Biochemist: The target is the HTH-type transcriptional regulator ImmR from Eubacteriales, with this sequence: MNIGEIIAELRMDKNMNQEDLAAVLNISRSALANWESGNRRIDIETLVVIADYFEVSCDYLLGRTKHKYNFALENKKNVDAIMDVYETLKKYKIEKE

The starting antibody Fv, numbered sequentially along each chain, is: VH: QVQLQESGPGLVKPSETLSLTCTVSGFTPEGRADHWVRQAPGKGLEWLGVIGDDESTKYNTPFTSRLTISVDTSKNQFSLKLSSVTAADTAVYYCARSYINYFPHWGQGTLVTVSS VL: EIVLTQSPDFQSVTPKEKVTITCRASQSIKKLLHWYQQKPDQSPKLLIKHASRLESGIPSRFSGSGSGTDFTLTINSLEAEDAATYYCQQSTYGLVTFGQGTKLEIK

Modelled complex:
């Protein structure tokens, strides 16, 4: 899925039509429709606003991952704790069965 | 560079219509909208309304019956008409262009005084 | 309508000190809060967007934080030119609102 399709999916998952999300973002419905359809490019500032609103990562919006988690919204102590666990675990080879 | 410049009469009589124009240069991509914001002397900022790139309008609730915002794309201008003005409408009027939901671009402002 | 309430209304501060201004929203606006500086007889100037992102050309002594309903503008090591009125602003849910303003004076 491209960025516009991912945005439309996130919007619909919250039971929002295009007019509802456009109102939240304070843009015209037609501007949002053009972004969702891919008729116009989404700039970086718009990407960040949408990611922050839906509380997903920019990588998720770009289709680079299926994981929605957005570390930018997590407080520093929680990020530090997560990174401490990660640094410990990466010393080992971890496999799923 | 986006530049905005307000123009119009600085004095308006009570009960008449306040009419202002904003000329915009340096048009930018979608997600932009053009707004009017005012500031009474010694007071805070008050948003009046917006006209979007599809010419749709939205007005702040106290102004819905008196305010008209329109656009002339051939001249890169948008306009404010506020009817039935009183002394309470005396303010500095700013035009501004939004980017998504914030305002990186503002005009210089023009003082409009409502007085007999 | 989302009401933005700033605190304090007025603050007199010494140069080089740290200044903190708060903005509280009547309901969650996530990170969609923006800060402006306005000097006398000038138009507002955007300082910070999305709660914490510094606008290009703004000195790094300005910073912002917060999400949800509680937001903070910080001026680290205040300079004389920072004497101004500061406004927070939001645009979620179709209407634009501004805080009532915080005036900073230099002692």
């Amino acid at each position: 899925m491209n960025i516009g399709e991912i945005i439309a999916e996130l919007r619909m998952d919250k039971n929002m039509n295009q007019e509802d999300l456009a109102a939240v973002l304070n843009i015209s419905r037609s501007a949002l429709a053009n972004w969702e359809s891919g008729n116009r490019r989404i700039d970086i500032e718009t990407l960040v606003v949408i990611a922050d609103y839906f509380e997903v990562s920019c990588d998720y919006l770009l289709g680079r991952t299926k994981h929605k988690y957005n570390f930018a919204l997590e407080n520093k102590k929680n990020v530090d704790a997560i990174m401490d666990v990660y640094e410990t675990l990466k010393k080992y080879k971890i496999e799923k069965e | 560079q986006v530049q905005l410049q307000e123009s119009g009469p600085g004095l308006v009589k009570p009960s008449e219509t306040l009419s202002l124009t904003c000329t915009v240069s340096g048009f930018t991509p979608e997600g932009r909208a053009d707004h009017w914001v005012r500031q009474a002397p010694g007071k805070g900022l008050e948003w009046l309304g917006v006209i979007g790139d599809d010419e749709s309008t939205k007005y702040n609730t106290p102004f819905t019956s008196r305010l008209t915002i329109s656009v002339d794309t051939s001249k890169n201008q948008f306009s404010l008409k506020l009817s039935s003005v009183t002394a309470a409408d005396t303010a500095v009027y700013y035009c501004a262009r939004s980017y998504i939901n914030y305002f990186p671009h503002w005009g210089q402002g023009t003082l409009v005084t409502v007085s007999s | 309508e989302i009401v933005l309430t700033q605190s304090p209304d007025f603050q007199s501060v010494t140069p080089k000190e740290k200044v903190t201004i708060t903005c509280r929203a009547s309901q969650s606006i996530k990170k969609l809060l923006h800060w402006y500086q306005q000097k006398p007889d000038q138009s507002p100037k955007l300082l910070i967007k999305h709660a914490s992102r510094l606008e290009s050309g703004i000195p790094s002594r300005f910073s912002g934080s917060g999400s949800g309903t509680d937001f903070t503008l910080t001026i680290n090591s205040l300079e004389a030119e920072d004497a101004a009125t500061y406004y927070c602003q939001q645009s979620t849910y179709g209407l634009v609102t501004f805080g009532q303003g915080t005036k900073l004076e230099i002692k």

Structural biologist: Every structure and binding outcome here is predicted rather than measured.

Biochemist: The first trial puts asparagine in place of VL Lys31. Should it bind worse than the starting design?

Structural biologist: No, the prediction is about the same. Lysine rests against target Asp52 and Leu73, while the shorter asparagine keeps only Asp52, so the Leu73 contact seems dispensable. The starting design remains the template, meaning the best so far.

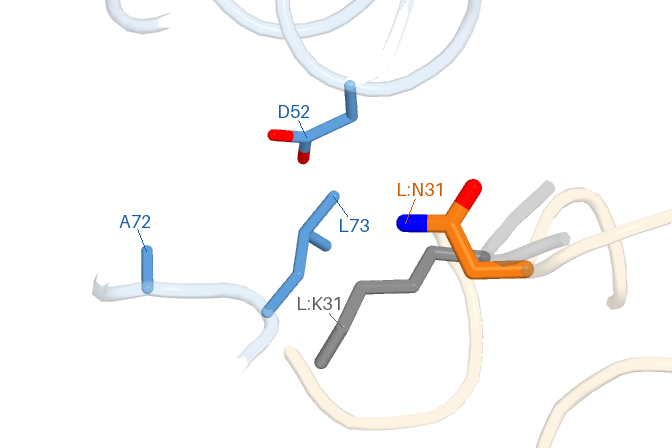
Asparagine in place of VL Lys31, with the old side chain gray, the new one orange, and target Asp52, Ala72 and Leu73 blue. Only one of the repeated predictions is pictured each time, with dashes for its possible hydrogen bonds; only those that persist from model to model count as bonds in the text.

Biochemist: Does binding get worse or better with threonine in place of VL Tyr93?

Structural biologist: Better, by prediction, and this becomes the template. Tyrosine in this CDR-L3 position lies against target Val24, whereas threonine only grazes target Ala23. VH Tyr99 also loses its packing against target Asp43, so the contacts don't explain the gain.

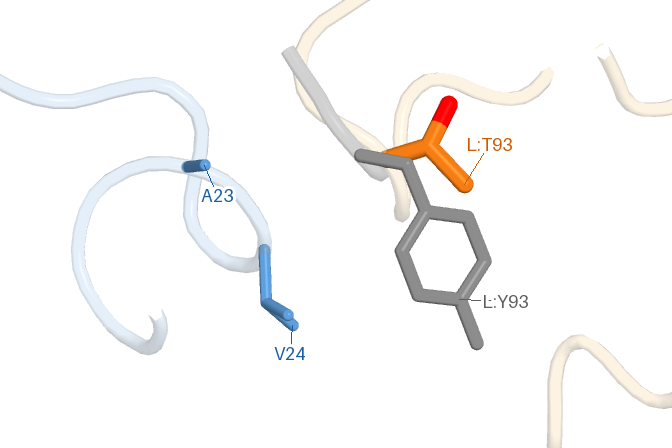
Threonine in place of VL Tyr93, beside target Ala23 and Val24.

Biochemist: Would aspartate in place of VH Tyr99 disrupt binding?

Structural biologist: Yes, predicted binding suffers. This CDR-H3 tyrosine hydrogen-bonds to target Asp43 and Thr46 and leans on Glu45. Aspartate gives that up and brings a negative charge near Asp43, which probably repels it. VH Tyr102 also loses its hydrogen bond to target Glu45.

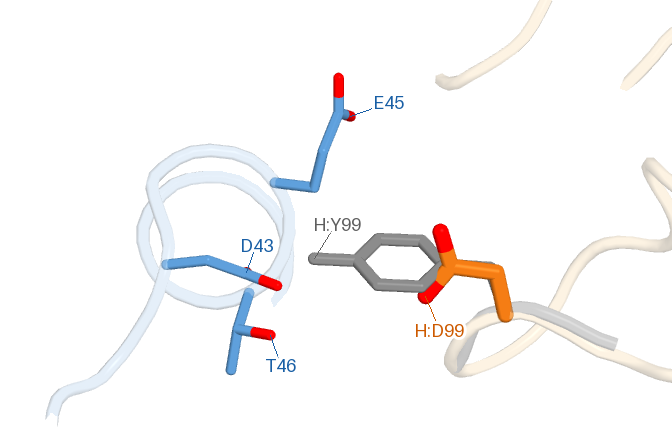
Aspartate in place of VH Tyr99, with target Asp43, Glu45 and Thr46.

Biochemist: Is the variant with phenylalanine in place of VH Glu30 worse at binding?

Structural biologist: No, they're comparable as modelled. The CDR-H1 glutamate forms a salt bridge with target Arg40 and a hydrogen bond to Asn34. Phenylalanine instead settles against target Ala31, Asn34, Trp35 and Arg40, apparently making up for the polar bonds with packing. Glutamate stays.

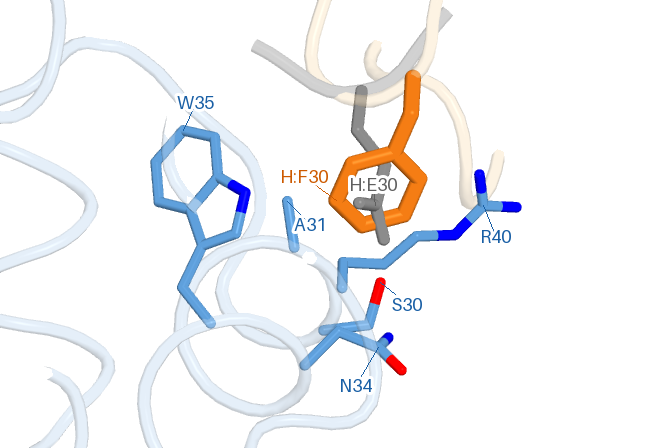
Phenylalanine in place of VH Glu30, with target Ala31, Asn34, Trp35 and Arg40.

Biochemist: With histidine in place of VL Ser91, should the design bind worse than the template?

Structural biologist: Yes, it is predicted to be far worse. The small CDR-L3 serine brushes target Ala23, Val24 and Asn26. With histidine, the complex can't be modelled reliably, so there are no new contacts to interpret. The ring may be too large for the space.

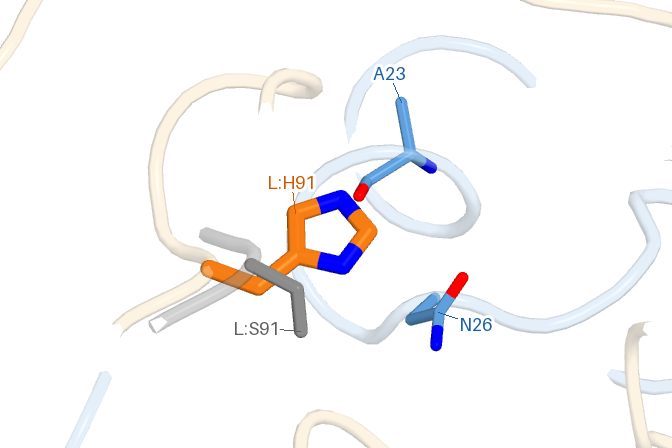
Histidine in place of VL Ser91, with target Ala23 and Asn26.

Biochemist: Is binding worse or better with histidine in place of VH Gly52?

Structural biologist: Better, the prediction says, and the template takes this mutation. Glycine in CDR-H2 has no consistent contact, while histidine reaches target Asn26, Ile27 and Ser28. VH Ser98 and the VH Ile100 backbone gain hydrogen bonds to target Asn26, and Ile100 now meets target Glu45. The ring plausibly fills a gap beside the target's loop.

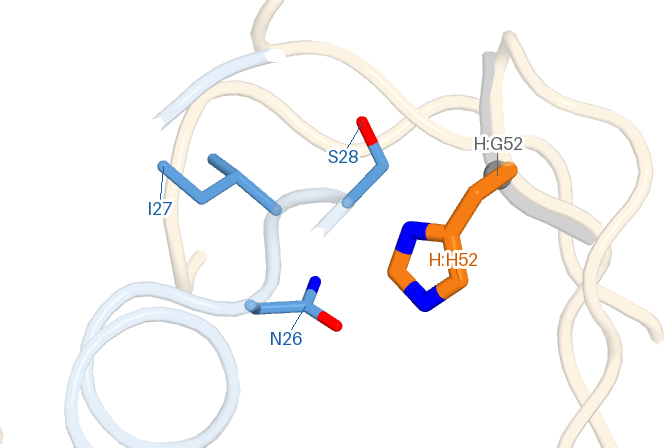
Histidine in place of VH Gly52, beside target Asn26, Ile27 and Ser28.

Biochemist: Would tyrosine in place of VH Glu30 disrupt binding?

Structural biologist: No, modelled binding looks undisturbed. Like glutamate, tyrosine touches target Ala31 and Arg40 and hydrogen-bonds to Asn34, but it trades the salt bridge for contact with target Trp35. VH His35 gains a hydrogen bond to target Asn26, while VH Ile100 leaves target Glu45. The exchanges seem to cancel, and the template stands.

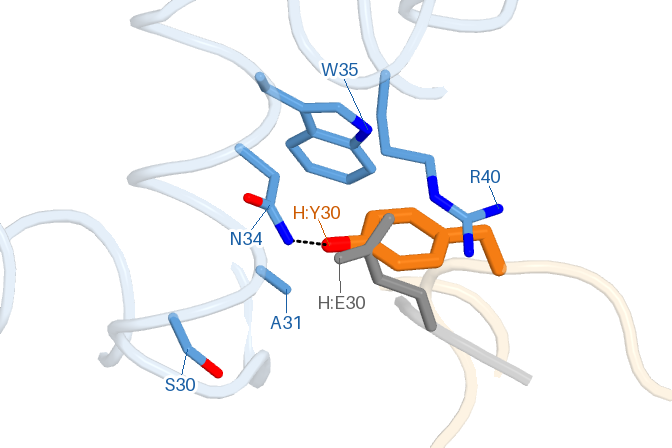
Tyrosine in place of VH Glu30, with target Ala31, Asn34, Trp35 and Arg40.

Biochemist: Does leucine in place of VH Asn101 make a worse binder?

Structural biologist: Yes, it is expected to be worse. This CDR-H3 asparagine skims target Val24, Leu25, Asn26 and Val49. Leucine presses against Leu25 and Val49, but neighboring VH Ile100 loses its contact with Leu25 and its backbone hydrogen bond to Asn26. The added hydrophobic bulk may displace its neighbor.

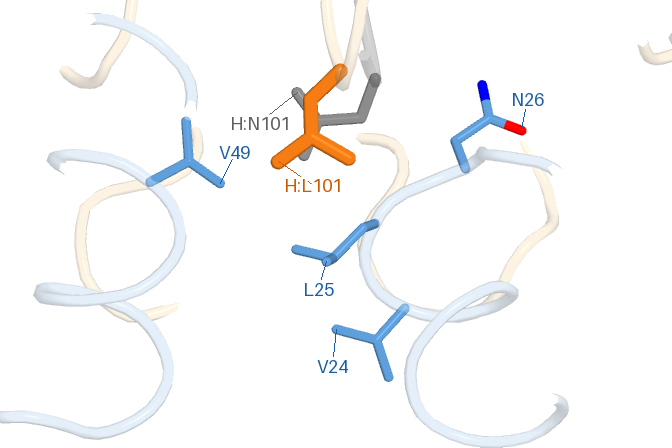
Leucine in place of VH Asn101, with target Val24, Leu25, Asn26 and Val49.

Biochemist: Should threonine in place of VH His52 weaken binding relative to the template?

Structural biologist: Yes, computed binding is weaker. Histidine covers target Asn26, Ile27 and Ser28, while threonine scarcely reaches the latter two. VH Ile100 also loses its backbone hydrogen bond to target Asn26 and its contact with Glu45. Like glycine, threonine seems too small here.

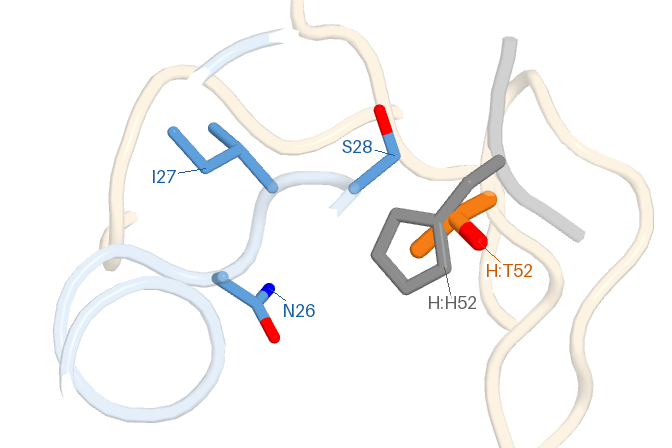
Threonine in place of VH His52, beside target Asn26, Ile27 and Ser28.

Biochemist: Does binding get worse or better with threonine in place of VL Arg53?

Structural biologist: Most likely neither, going by the prediction. The CDR-L2 arginine forms a salt bridge with target Glu45, whereas threonine finds no lasting partner, and VH Ile100 loses contact with that glutamate too. The bridge appears to add little, though the template keeps arginine.

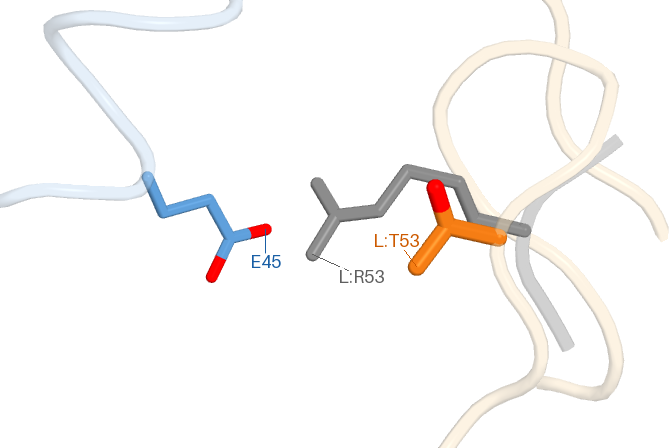
Threonine in place of VL Arg53, with target Glu45.

Biochemist: Would leucine in place of VH Lys58 disrupt binding?

Structural biologist: No, predicted binding holds steady, and the template is unchanged. This CDR-H2 lysine only grazes target Ala23, and leucine makes no stable contact, which suggests a peripheral position. VH His35 gains a hydrogen bond to target Asn26 without evident benefit.

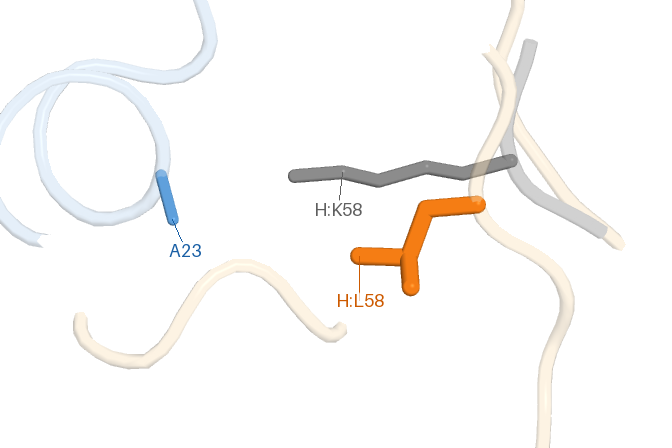
Leucine in place of VH Lys58, with target Ala23.

Biochemist: Is the variant with tyrosine in place of VH Asp53 worse at binding?

Structural biologist: Yes, worse as modelled. The CDR-H2 aspartate hydrogen-bonds to target Ser28, while tyrosine finds no steady hold. Also lost are the contacts of VH Asp54 with target Ser28 and VH Ile100 with target Glu45, and the hydrogen bond from VH Ser98 to target Asn26. A short acceptor probably suits this spot better than a large ring.

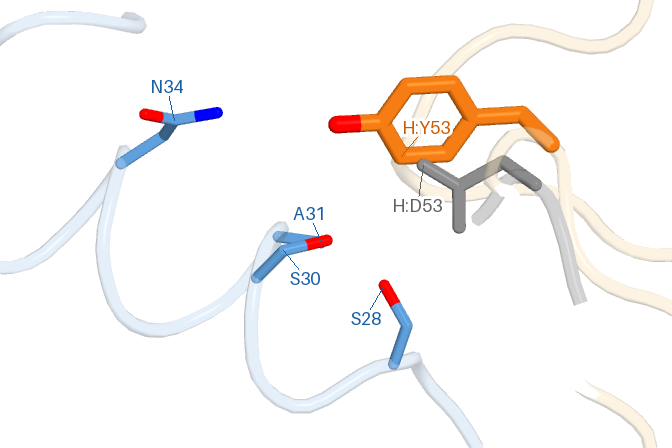
Tyrosine in place of VH Asp53, with target Ser28, Ser30, Ala31 and Asn34.

Biochemist: With glycine in place of VH Asn101, should the design bind worse than the template?

Structural biologist: No, it is predicted to bind better, and it becomes the template. Asparagine's glancing contacts give way to a hydrogen bond between the backbones of glycine and target Leu25. VH Tyr99 gains a hydrogen bond to target Thr46, VL Ser91 settles against target Asn26, and the VL Gly94 backbone bonds to that same asparagine. In exchange, VH Ile100 lets go of target Leu25 and Asn26, and VL Arg53 loses its salt bridge. Given leucine's result, removing the side chain probably lets the backbones approach.

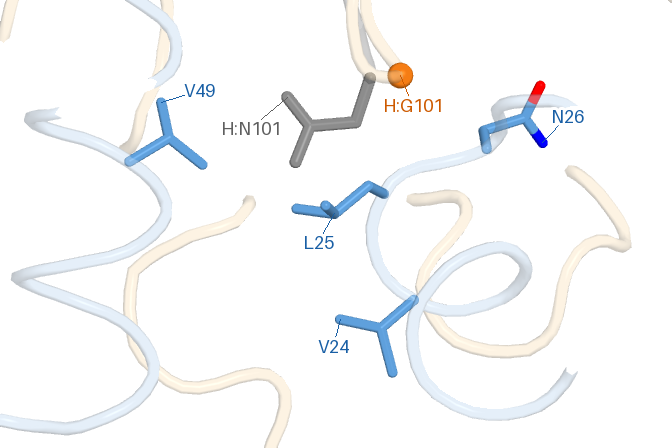
Glycine in place of VH Asn101, with target Val24, Leu25, Asn26 and Val49.

Biochemist: Is binding worse or better with proline in place of VH Gly31?

Structural biologist: Neither, by prediction, so glycine stays. In CDR-H1 it brushes target Asn26, Ile27 and Trp35, while proline nestles against target Ile27, Ala31 and Trp35. VL Lys30 gains a salt bridge to target Glu55, and VL Thr92 a backbone hydrogen bond to target Val24. Perhaps offsetting this, VH Glu30 loses packing against target Arg40, and VH Gly101 its bond to target Leu25.

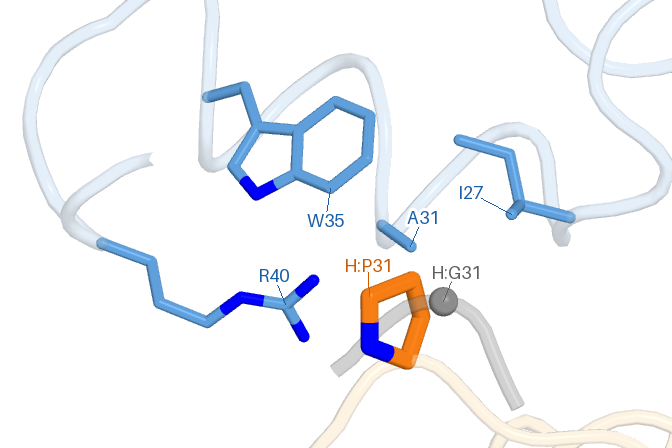
Proline in place of VH Gly31, with target Ile27, Ala31, Trp35 and Arg40.

Biochemist: Would tyrosine in place of VL Ser91 disrupt binding?

Structural biologist: Yes, predicted binding is far worse. Both residues lie against target Asn26, but with tyrosine the hydrogen bonds from VH Tyr99 to target Thr46, VH Gly101 to target Leu25 and VL Gly94 to target Asn26 disappear. Together with the histidine trial here, this suggests that a ring pries the interface apart.

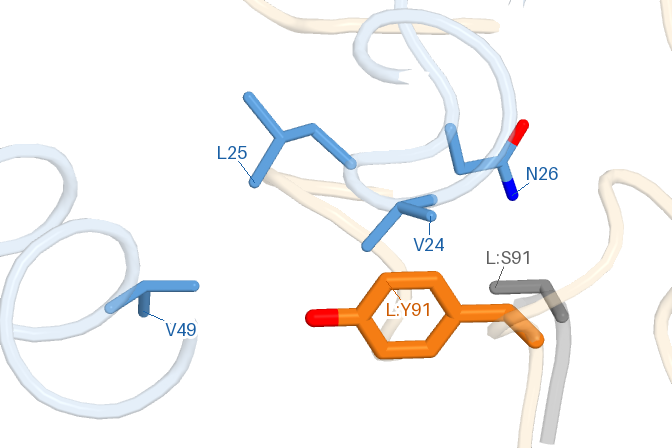
Tyrosine in place of VL Ser91, with target Val24, Leu25, Asn26 and Val49.

Biochemist: Does isoleucine in place of VL Arg53 make a worse binder?

Structural biologist: No, computed binding is comparable, and the template stands. Arginine by now only skims target Val48, and isoleucine has no regular contact. As with threonine, little seems to depend on this side chain.

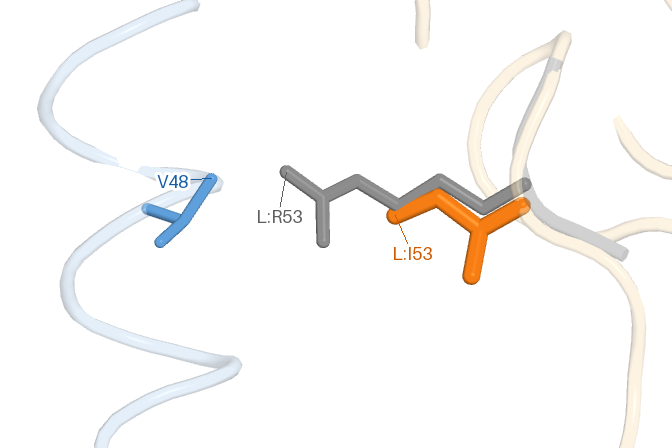
Isoleucine in place of VL Arg53, with target Val48.

Biochemist: Should arginine in place of VH Pro29 weaken binding?

Structural biologist: No, it is expected to be about the same as the template. Neither residue consistently touches the target from this CDR-H1 position, which is probably why. Proline stays.

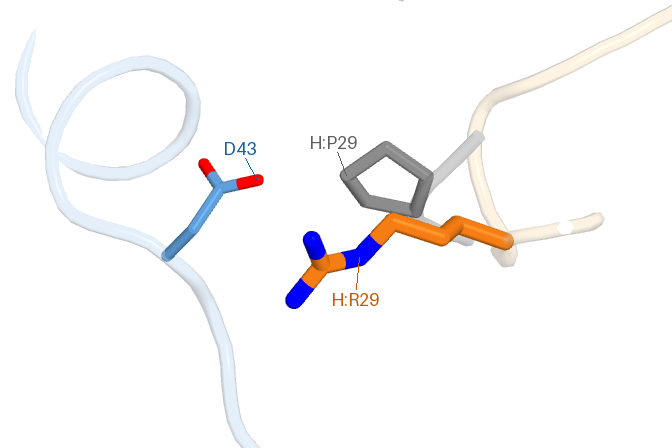
Arginine in place of VH Pro29, with target Asp43.

Biochemist: Which design is best overall?

Structural biologist: The one with threonine in place of VL Tyr93, histidine in place of VH Gly52 and glycine in place of VH Asn101. It is predicted to bind far better than the start, with a confidently modelled interface. Its sequence is: VH: QVQLQESGPGLVKPSETLSLTCTVSGFTPEGRADHWVRQAPGKGLEWLGVIHDDESTKYNTPFTSRLTISVDTSKNQFSLKLSSVTAADTAVYYCARSYIGYFPHWGQGTLVTVSS VL: EIVLTQSPDFQSVTPKEKVTITCRASQSIKKLLHWYQQKPDQSPKLLIKHASRLESGIPSRFSGSGSGTDFTLTINSLEAEDAATYYCQQSTTGLVTFGQGTKLEIK

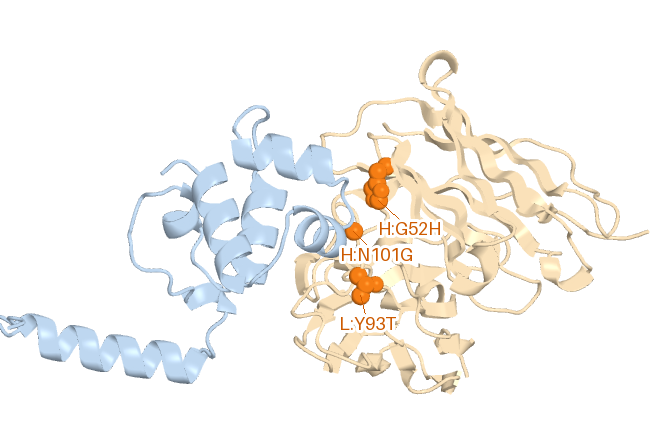
The whole final complex, with the target pale blue, the binder pale orange and the side chains that differ from the start as orange spheres.

Biochemist: What does this target want from a binder?

Structural biologist: The predictions favor a close fit along target Ala23 to Ser28. That means histidine's reach at VH position 52, a short acceptor like aspartate at VH 53, glycine at VH 101 for backbone pairing, and a small serine at VL 91, with VL Gly94 adding backbone hydrogen bonds. Threonine is preferred to tyrosine at VL 93, for unclear reasons.

At the acidic patch of target Asp43 and Glu45, they favor the ring and hydroxyl of VH Tyr99. VH Ile100, VH Tyr102, VL Lys49 and VL His50 also engage this patch, though no trial tests them. VH 30 accepts glutamate or an aromatic ring, and VH 29, 31 and 58 and VL 31 and 53 tolerate the mutations tried.

The predictions argue against a negative charge at VH 99, a small residue at VH 52, leucine's bulk at VH 101, tyrosine at VH 53 and, above all, a ring at VL 91.